How a small helical binder was fitted to a Bacillota phosphoesterase

The surface that this 63-residue minibinder covers, on a phosphoesterase from Bacillota, is a mixed one: greasy side chains sit beside histidines, lysines and a few acids.

Target sequence: MKVLVISDSHGAVFESHINEIKTHGDYDILIHCGDKYNDAQKFADKLNINTVYQVPGNCDYNVIEKGIIFKEIMGRNVLITHGHIHNVKYNLDALKKFAEENNADVVLFGHTHDQLTEYMDKTLFFNPGSTIFPRKGNGSYGILEFTDNDIKCSVMTLEN

Starting binder: SKEEIIAQLRRFGRQFPEEMDEAVEEFEAELRDEEFSDEEARALFERAIRALRREAEARRARQ

Structure prediction before any mutation:
């Protein structure tokens, strides 16, 4: 199962980025970690992705949807949140504690605009970075491939 | 300073197609985040302006 993970696109759903993302083939699921909530459907439409999971970020002040959601993907409990609720710009301690309390196998988040791929204990923490406003280098997005036995994580760099 | 960078962004924002207004507004909000140093904010501004110009040119080429 191939999952596209995007965060912190901030209203910038650019055709150049769509074209780069398409070069990796088709995707089964789009997960958008917020800022901006409504960008998720715009990416999904342009990429022909029918399954979309999304959360609001700190810049999504008129969005009533939940800021934390859980989805089962290939038998894993996937926690999806922007990260601002757990103050991830300060450190990951609150998010790690929350993930442990909820038996998350995977934590997908954003907010920092910094890429992260790290196992903390048995839980995978993944931040795809920002497509448009990276802290360092180029914009980025994530590809997670779920199998019965493992999760292959890739952070992809946008040239434009 | 961040205030000078934001002022420049507002001036440049008028040069872009109006459908890109949301991206410009979000960039201003991100620059106001106190976690960015002035050097980081300048680098982010220059990258953002290049990306916005490139997208505007691509949209004009597509008609």
């Amino acid at each position: 199962m191939k999952v596209l993970v995007i965060s912190d696109s901030h209203g910038a759903v650019f055709e150049s980025h769509i074209n780069e993302i398409k070069t990796h083939g088709d995707y089964d699921i789009l997960i958008h970690c917020g800022d901006k909530y409504n960008d998720a459907q715009k990416f999904a439409d342009k990429l022909n992705i029918n399954t979309v999971y999304q959360v609001p970020g700190n810049c999504d002040y008129n969005v009533i949807e939940k800021g934390i959601i859980f989805k089962e993907i290939m038998g894993r409990n996937v926690l999806i949140t922007h990260g601002h609720i757990h103050n991830v710009k300060y450190n990951l301690d609150a998010l790690k504690k929350f993930a442990e309390e909820n038996n998350a196998d995977v934590v997908l988040f954003g907010h920092t605009h910094d890429q992260l791929t790290e196992y903390m204990d048995k839980t995978l923490f993944f931040n795809p970075g920002s497509t448009i406003f990276p802290r360092k280098g180029n914009g980025s997005y994530g590809i997670l491939e779920f199998t019965d036995n493992d999760i292959k994580c890739s952070v992809m760099t946008l040239e434009n | 300073s961040k205030e000078e960078i934001i002022a420049q962004l507002r001036r440049f924002g008028r040069q872009f197609p109006e459908e890109m207004d949301e991206a410009v507004e979000e960039f201003e909000a991100e620059l106001r985040d106190e976690e960015f140093s002035d050097e980081e904010a300048r680098a982010l501004f220059e990258r953002a302006i290049r990306a916005l110009r490139r997208e505007a040119e691509a949209r004009r080429a597509r008609q």

On the target, F14, I132 and F133 supply the nonpolar ground. K36, K42, K89, R135 and K136 bring positive charge, E15 and D39 negative, and H10 and H17 add polar rings. The binder residues discussed below lie on its helix 2, its helix 3 and the loop between them. Structures and binding effects alike come from a prediction model; they are sensible guesses, and nothing here was measured. The model could not place the starting binder on the target with confidence, so its contacts are unknown.

1. The first variant was E18->P, near the start of binder helix 2. The old glutamate had no reliable placement against the target. Our model estimated that E18->P did not change binding, and the working design stayed as it was. P18 had no trusted placement either, so the contacts cannot say why losing this charge mattered so little.

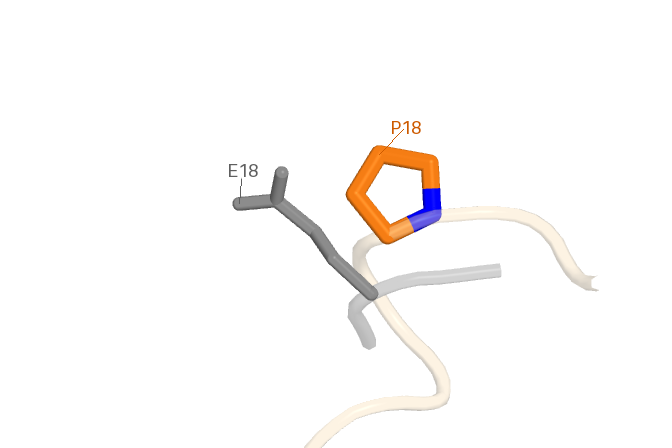
Close-up of E18->P, with the old side chain in gray and the new one in orange; target residues are drawn in blue in these views, but none is close enough to appear here. In every panel, a dashed line is a polar contact in that particular model; a bond that most other predictions lack is treated as absent in the text.

2. Next came A23->G + F27->W on helix 2, E35->L in the loop and A48->T on helix 3. None of the old residues had a dependable position at the interface. The mutant should bind the target less avidly than the working design, which was kept. The new pose was no clearer. Tryptophan keeps the aromatic character of F27 but is bulkier, which may have hurt; the other three swaps could equally be to blame.

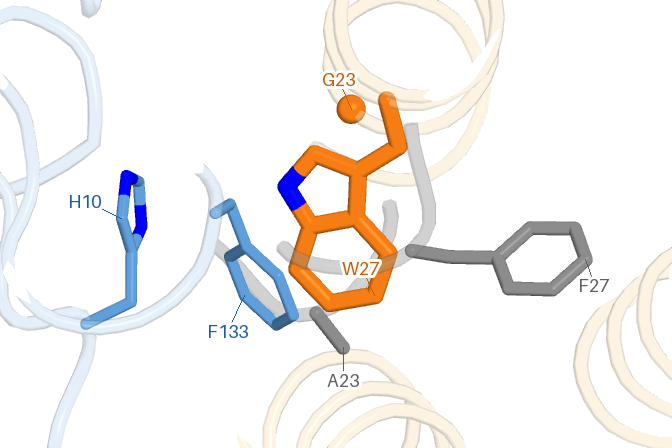
Close-up of F27->W and A23->G, the old binder laid onto the new pose, with target residues H10 and F133.

3. This variant combined E26->D on helix 2 with E40->L, E55->V and R62->A on helix 3. Again, no contact of the old side chains could be trusted. What the model expected of binding with these four swaps is that it goes down, so they were dropped. The new residues were also unplaced. Three charges were lost and one acid was shortened, and any of these might be the cause.

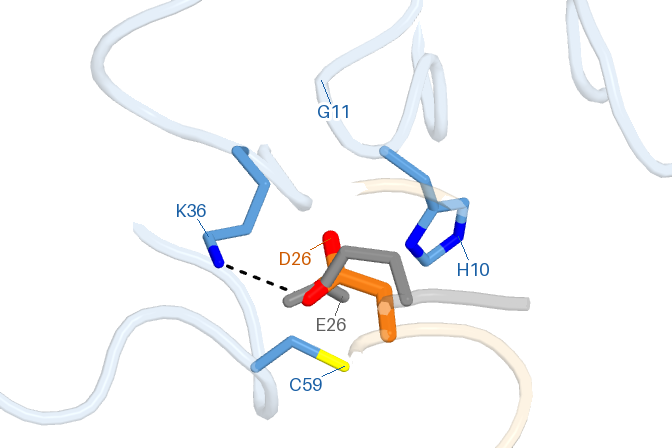
Close-up of E26->D, with target residues H10, G11, K36 and C59.

4. Here the swaps were A23->K + E26->K on helix 2 and R47->G + E55->Q on helix 3, all at positions whose target contacts were still unknown. Our model estimated that this set diminished binding, and the working design was unchanged. No confident contacts emerged. The swap at 26 turned a negative charge positive, a poor match for a surface with several lysines, though the set does not isolate it.

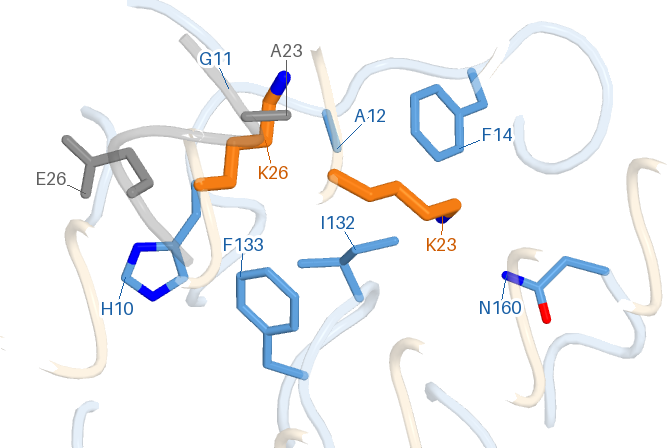
Close-up of E26->K and A23->K, with target residues H10, G11, A12, F14, I132, F133 and N160.

5. E55->R was tried alone, on helix 3, where the glutamate's partners were unresolved. The E55->R mutant should bind the target less avidly than the working design, and was not carried forward. R55 could not be placed with confidence either. Because this was a single swap, the predicted loss belongs to it, and the reversal of charge is the likely reason.

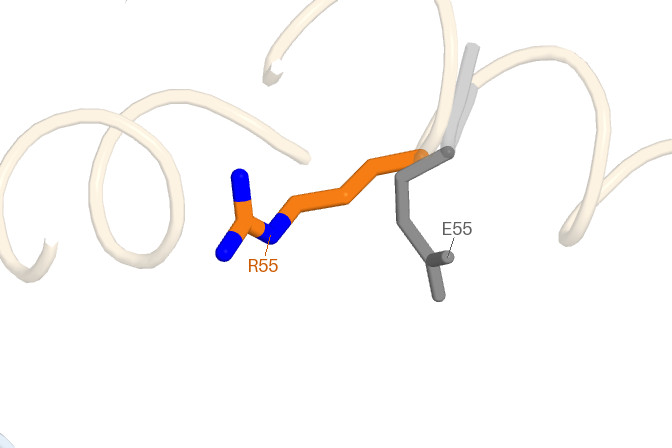
Close-up of E55->R, the old binder laid onto the new pose, with no target residue close enough to be drawn.

6. The next variant carried M20->V + A23->F on helix 2 and R54->Y + R62->A on helix 3. What the old residues touched was not known. What happens to binding with these swaps, by the model's reckoning, is that it stays put, so the working design stood. With no reliable contacts before or after, it remains open whether each swap was harmless or whether gains and losses cancelled.

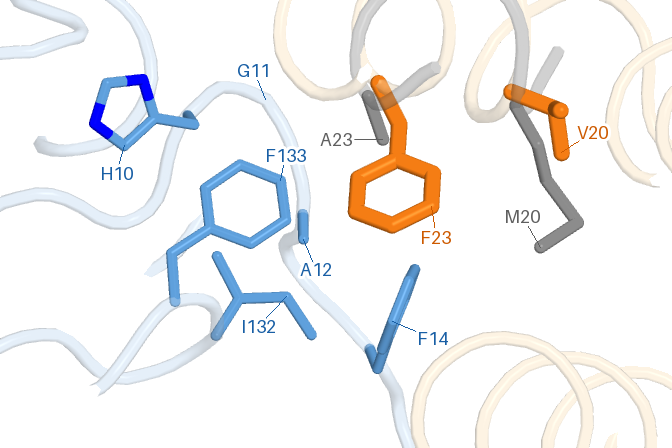
Close-up of A23->F and M20->V, with target residues H10, G11, A12, F14, I132 and F133.

7. E22->M + E26->D on helix 2 were joined by R47->L + E55->Y on helix 3. The old side chains had no settled partners on the target. Our model estimated that the combination diminished binding, and it was set aside. The new side chains were no better resolved. Three charged residues became uncharged, which may suit this charged surface poorly, but the four effects cannot be separated.

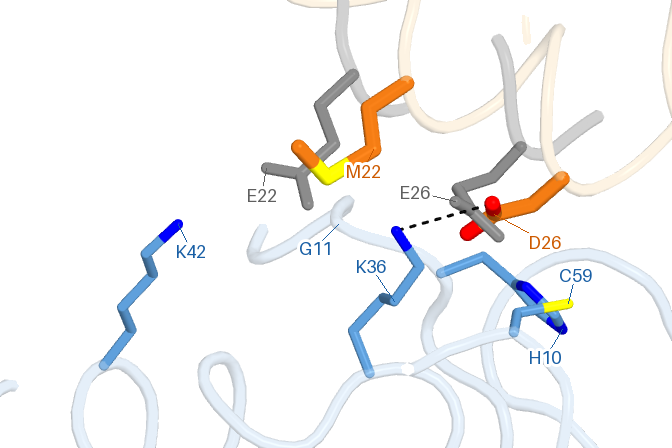
Close-up of E26->D and E22->M, with target residues H10, G11, K36, K42 and C59.

8. This variant placed large or greasy side chains at four sites: A23->Y on helix 2, D33->W in the loop, and R47->Y + E55->I on helix 3. The originals had no trusted contacts. The mutant should bind the target less avidly than the working design, which was retained. The model gave no dependable new contacts, so added bulk and lost charge are both only possible reasons.

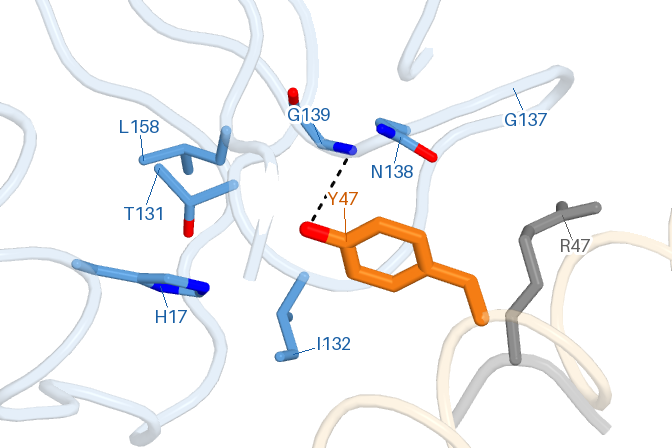
Close-up of R47->Y, with target residues H17, T131, I132, G137, N138, G139 and L158.

9. The swaps were E26->S on helix 2, E35->L in the loop, and E40->R + L44->N on helix 3, from positions without a confident pose. What the model foresaw for binding is that it goes down, and the working design was left alone. Nothing was placed reliably afterward. L44->N replaced a nonpolar side chain with a polar one, a plausible cost, but not one shown separately from the rest.

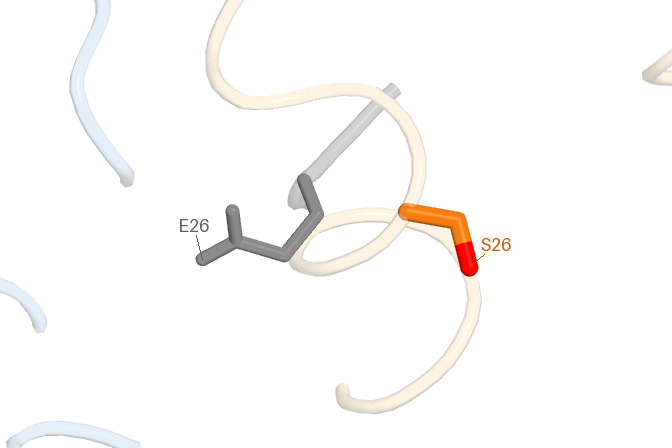
Close-up of E26->S, the old binder laid onto the new pose, with no target residue close enough to be drawn.

10. E26->K on helix 2 was combined with R47->K + A51->K + E55->Q on helix 3. The model had not fixed what the old residues met on the target. Our model estimated that these swaps diminished binding, and none was kept. The new contacts stayed uncertain. The set made the binder more positive, which may cause repulsion from the target's lysines and arginine.

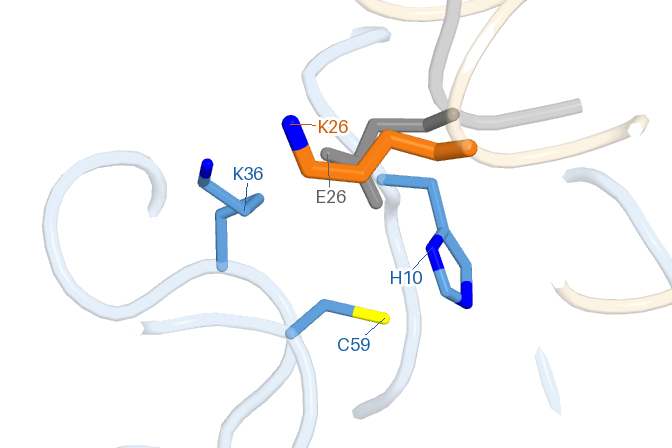
Close-up of E26->K, with target residues H10, K36 and C59.

11. F27->K + E30->D on helix 2, F36->H in the loop and A51->K on helix 3 made up the next variant. Their predecessors' contacts were unresolved. The mutant should bind the target less avidly than the working design, which remained in place. The new pose was equally unclear. Trading the aromatic F27 for a charged lysine probably cost nonpolar contact, though three other swaps came with it.

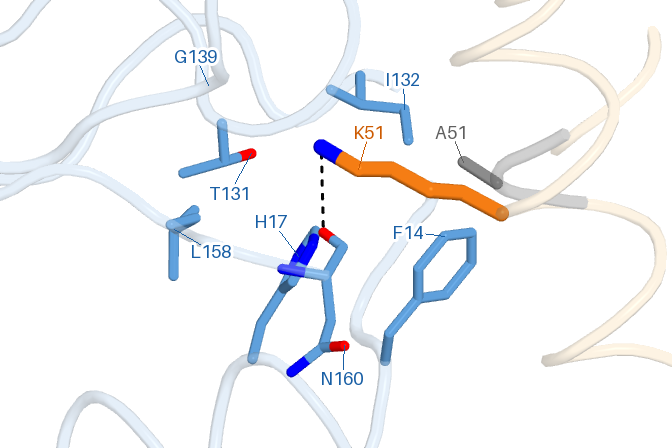
Close-up of A51->K, with target residues F14, H17, T131, I132, G139, L158 and N160.

12. Here E22->K + F27->Q on helix 2 went with E40->K + E55->A on helix 3. No old contact could be stated with confidence. What the model predicted for binding is that it goes down, so the variant was discarded. Nor could the new side chains be assigned partners. Three acids and an aromatic ring were lost together, and the result cannot be pinned on any one of them.

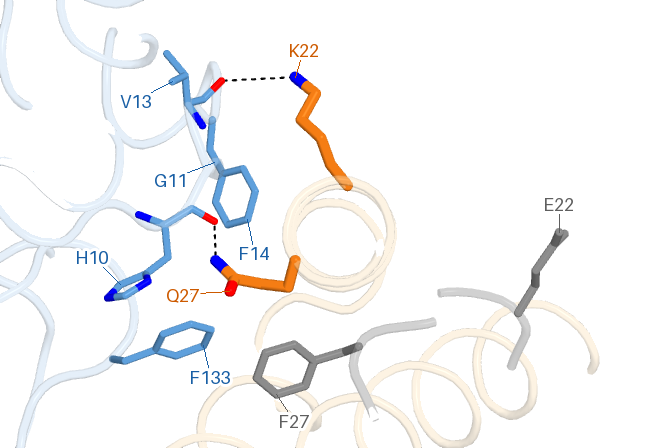
Close-up of E22->K and F27->Q, the old binder laid onto the new pose, with target residues H10, G11, V13, F14 and F133.

13. R59->L, a single swap toward the end of helix 3, replaced an arginine with no trusted placement. Our model estimated that R59->L strongly boosted binding, and it became the working design. The binder could now be placed, yet L59 itself held no steady contact with the target. The gain belongs to this swap, but the contacts do not explain it; losing a positive charge may have helped indirectly.

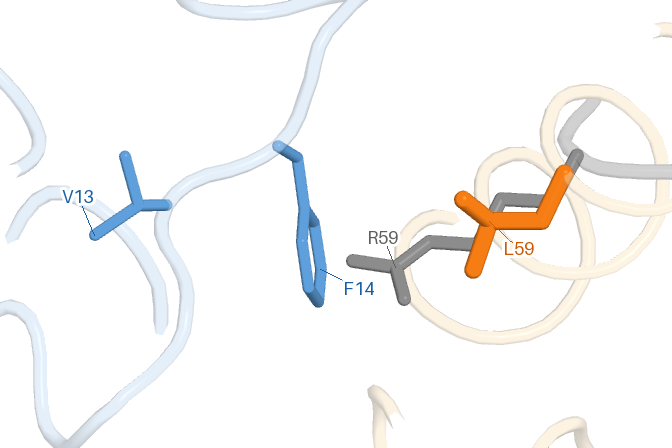
Close-up of R59->L, with target residues V13 and F14.

14. On that background came E26->D, F36->L, A51->V and A58->I. On helix 2, E26 had hydrogen-bonded to target H10, packed against H10 and K36, and formed a salt bridge with K36. In the loop, F36 had rested on target R135; on helix 3, A51 had met F14, while A58 had no steady partner. The mutant should bind the target more avidly than the working design, by a plain margin, and it replaced it. D26 kept the hydrogen bond and salt bridge, and L36 stayed on R135. V51 now reached I132 and N160 as well as F14, while I58 made only slight contact with E15 and S16. Binder R62 gained packing on E15, but the salt bridges from binder E22 to K42 and E35 to R135 were lost, as was A23's contact with F14. The larger nonpolar side chain at 51 is a likely contributor, though the four swaps were not separated.

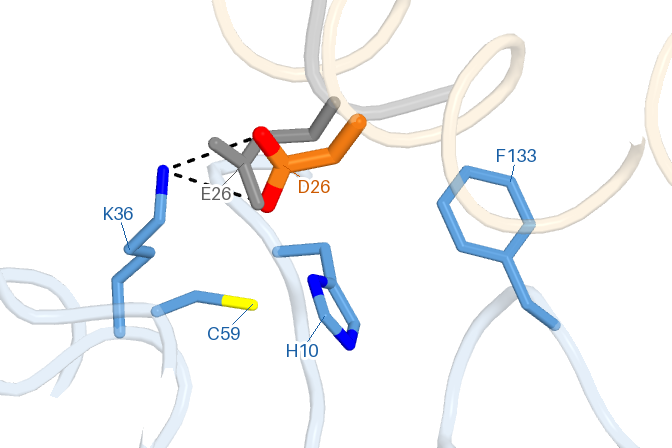
Close-up of E26->D, with target residues H10, K36, C59 and F133.

15. The next variant was E22->D + D26->E + E35->V + V51->M. E22 had packed on target G11 and bridged to K36, despite lying near the like-charged D39. D26 had held H10 and K36, E35 had only grazed R135, and V51 had covered F14, I132 and N160. What the model expected of binding is that it goes down, and by a lot, so the working design was kept. The pose shifted. D22 and V35 had no steady contacts; E26 kept its K36 salt bridge and packed on H10 and F133, but lost the H10 hydrogen bond. M51 met the same three residues as before. Elsewhere, binder M20 lost F14 and R47 lost its hydrogen bond to the backbone of P134, while E55 gained contacts with E15 and S16. Aspartate's shorter side chain may explain the lost bridge at 22, but the whole drop cannot be assigned to it.

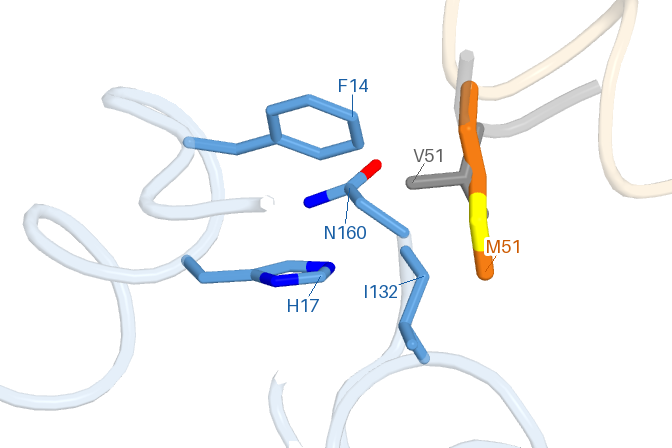
Close-up of V51->M, with target residues F14, H17, I132 and N160.

16. This variant joined F27->Y on helix 2 to V51->A + L52->Y + E55->R on helix 3. F27 had packed on target F133, V51 on F14, I132 and N160, and L52 on F14 and I132. E55 had packed on F14 and hydrogen-bonded to the backbone of E15. Our model estimated that the set severely diminished binding, and the working design stood. No confident pose remained, so the new contacts are unknown. Reduced nonpolar bulk at 51 and reversed charge at 55 are likely contributors, but their shares are unresolved.

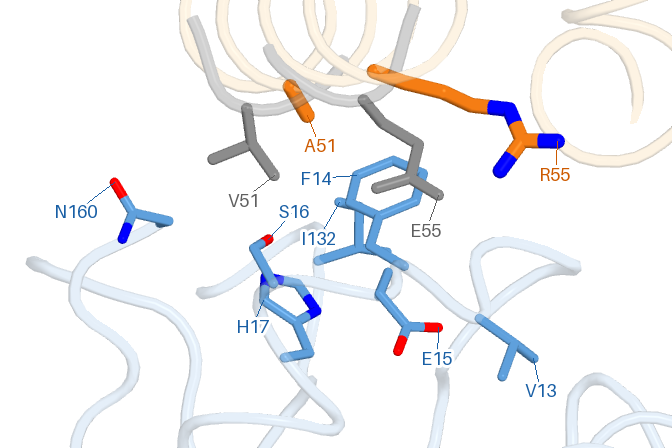
Close-up of V51->A and E55->R, with target residues V13, F14, E15, S16, H17, I132 and N160.

The best design overall was therefore the variant from trial 14, which carries R59->L, E26->D, F36->L, A51->V and A58->I. It was predicted to bind far better than the start, with a confidently modelled interface.

Final binder: SKEEIIAQLRRFGRQFPEEMDEAVEDFEAELRDEELSDEEARALFERAIRVLRREAEILRARQ

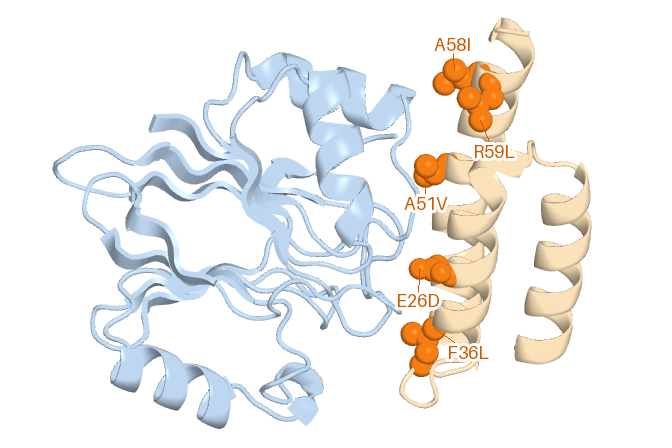
The whole final complex, target in pale blue and binder in pale orange, with the side chains that differ from the start shown as orange spheres.

What this target wants, as far as the predictions go, is a nonpolar core framed by well-placed charge. On binder helix 3, V51 and L52 cover target F14 and I132, while L44 and A48 join F27 and E30 of helix 2 around F133. The predictions favor a mid-sized nonpolar residue at 51: lysine, alanine and methionine all appeared in weaker variants, although methionine kept valine's contacts and always had company. At 27 they favor phenylalanine, since tryptophan, tyrosine, lysine and glutamine each featured in a predicted loss, always alongside other swaps.

Acids suit helix 2 where it faces K36. E22 and D26 both bridge to that lysine, and D26 also hydrogen-bonds to H10. Lysine at either position came only with predicted losses. Whether 26 prefers aspartate or glutamate is unsettled, because aspartate appeared in both weaker and stronger variants.

On helix 3, E55 is worth keeping: every variant that replaced it was predicted to be weaker, and arginine was so even alone. R47 reaches the backbone of P134 and G137 through its side chain, and its replacements also fell, though never in isolation. R62 pairs with E15, but the case for it is softer, as one variant without it held level.

The clearest single gain was leucine in place of arginine at 59, despite no steady contact there. The predictions therefore favor looking beyond direct contacts, while avoiding added positive charge opposite K36, charge reversal at 55, and several simultaneous changes to the nonpolar core.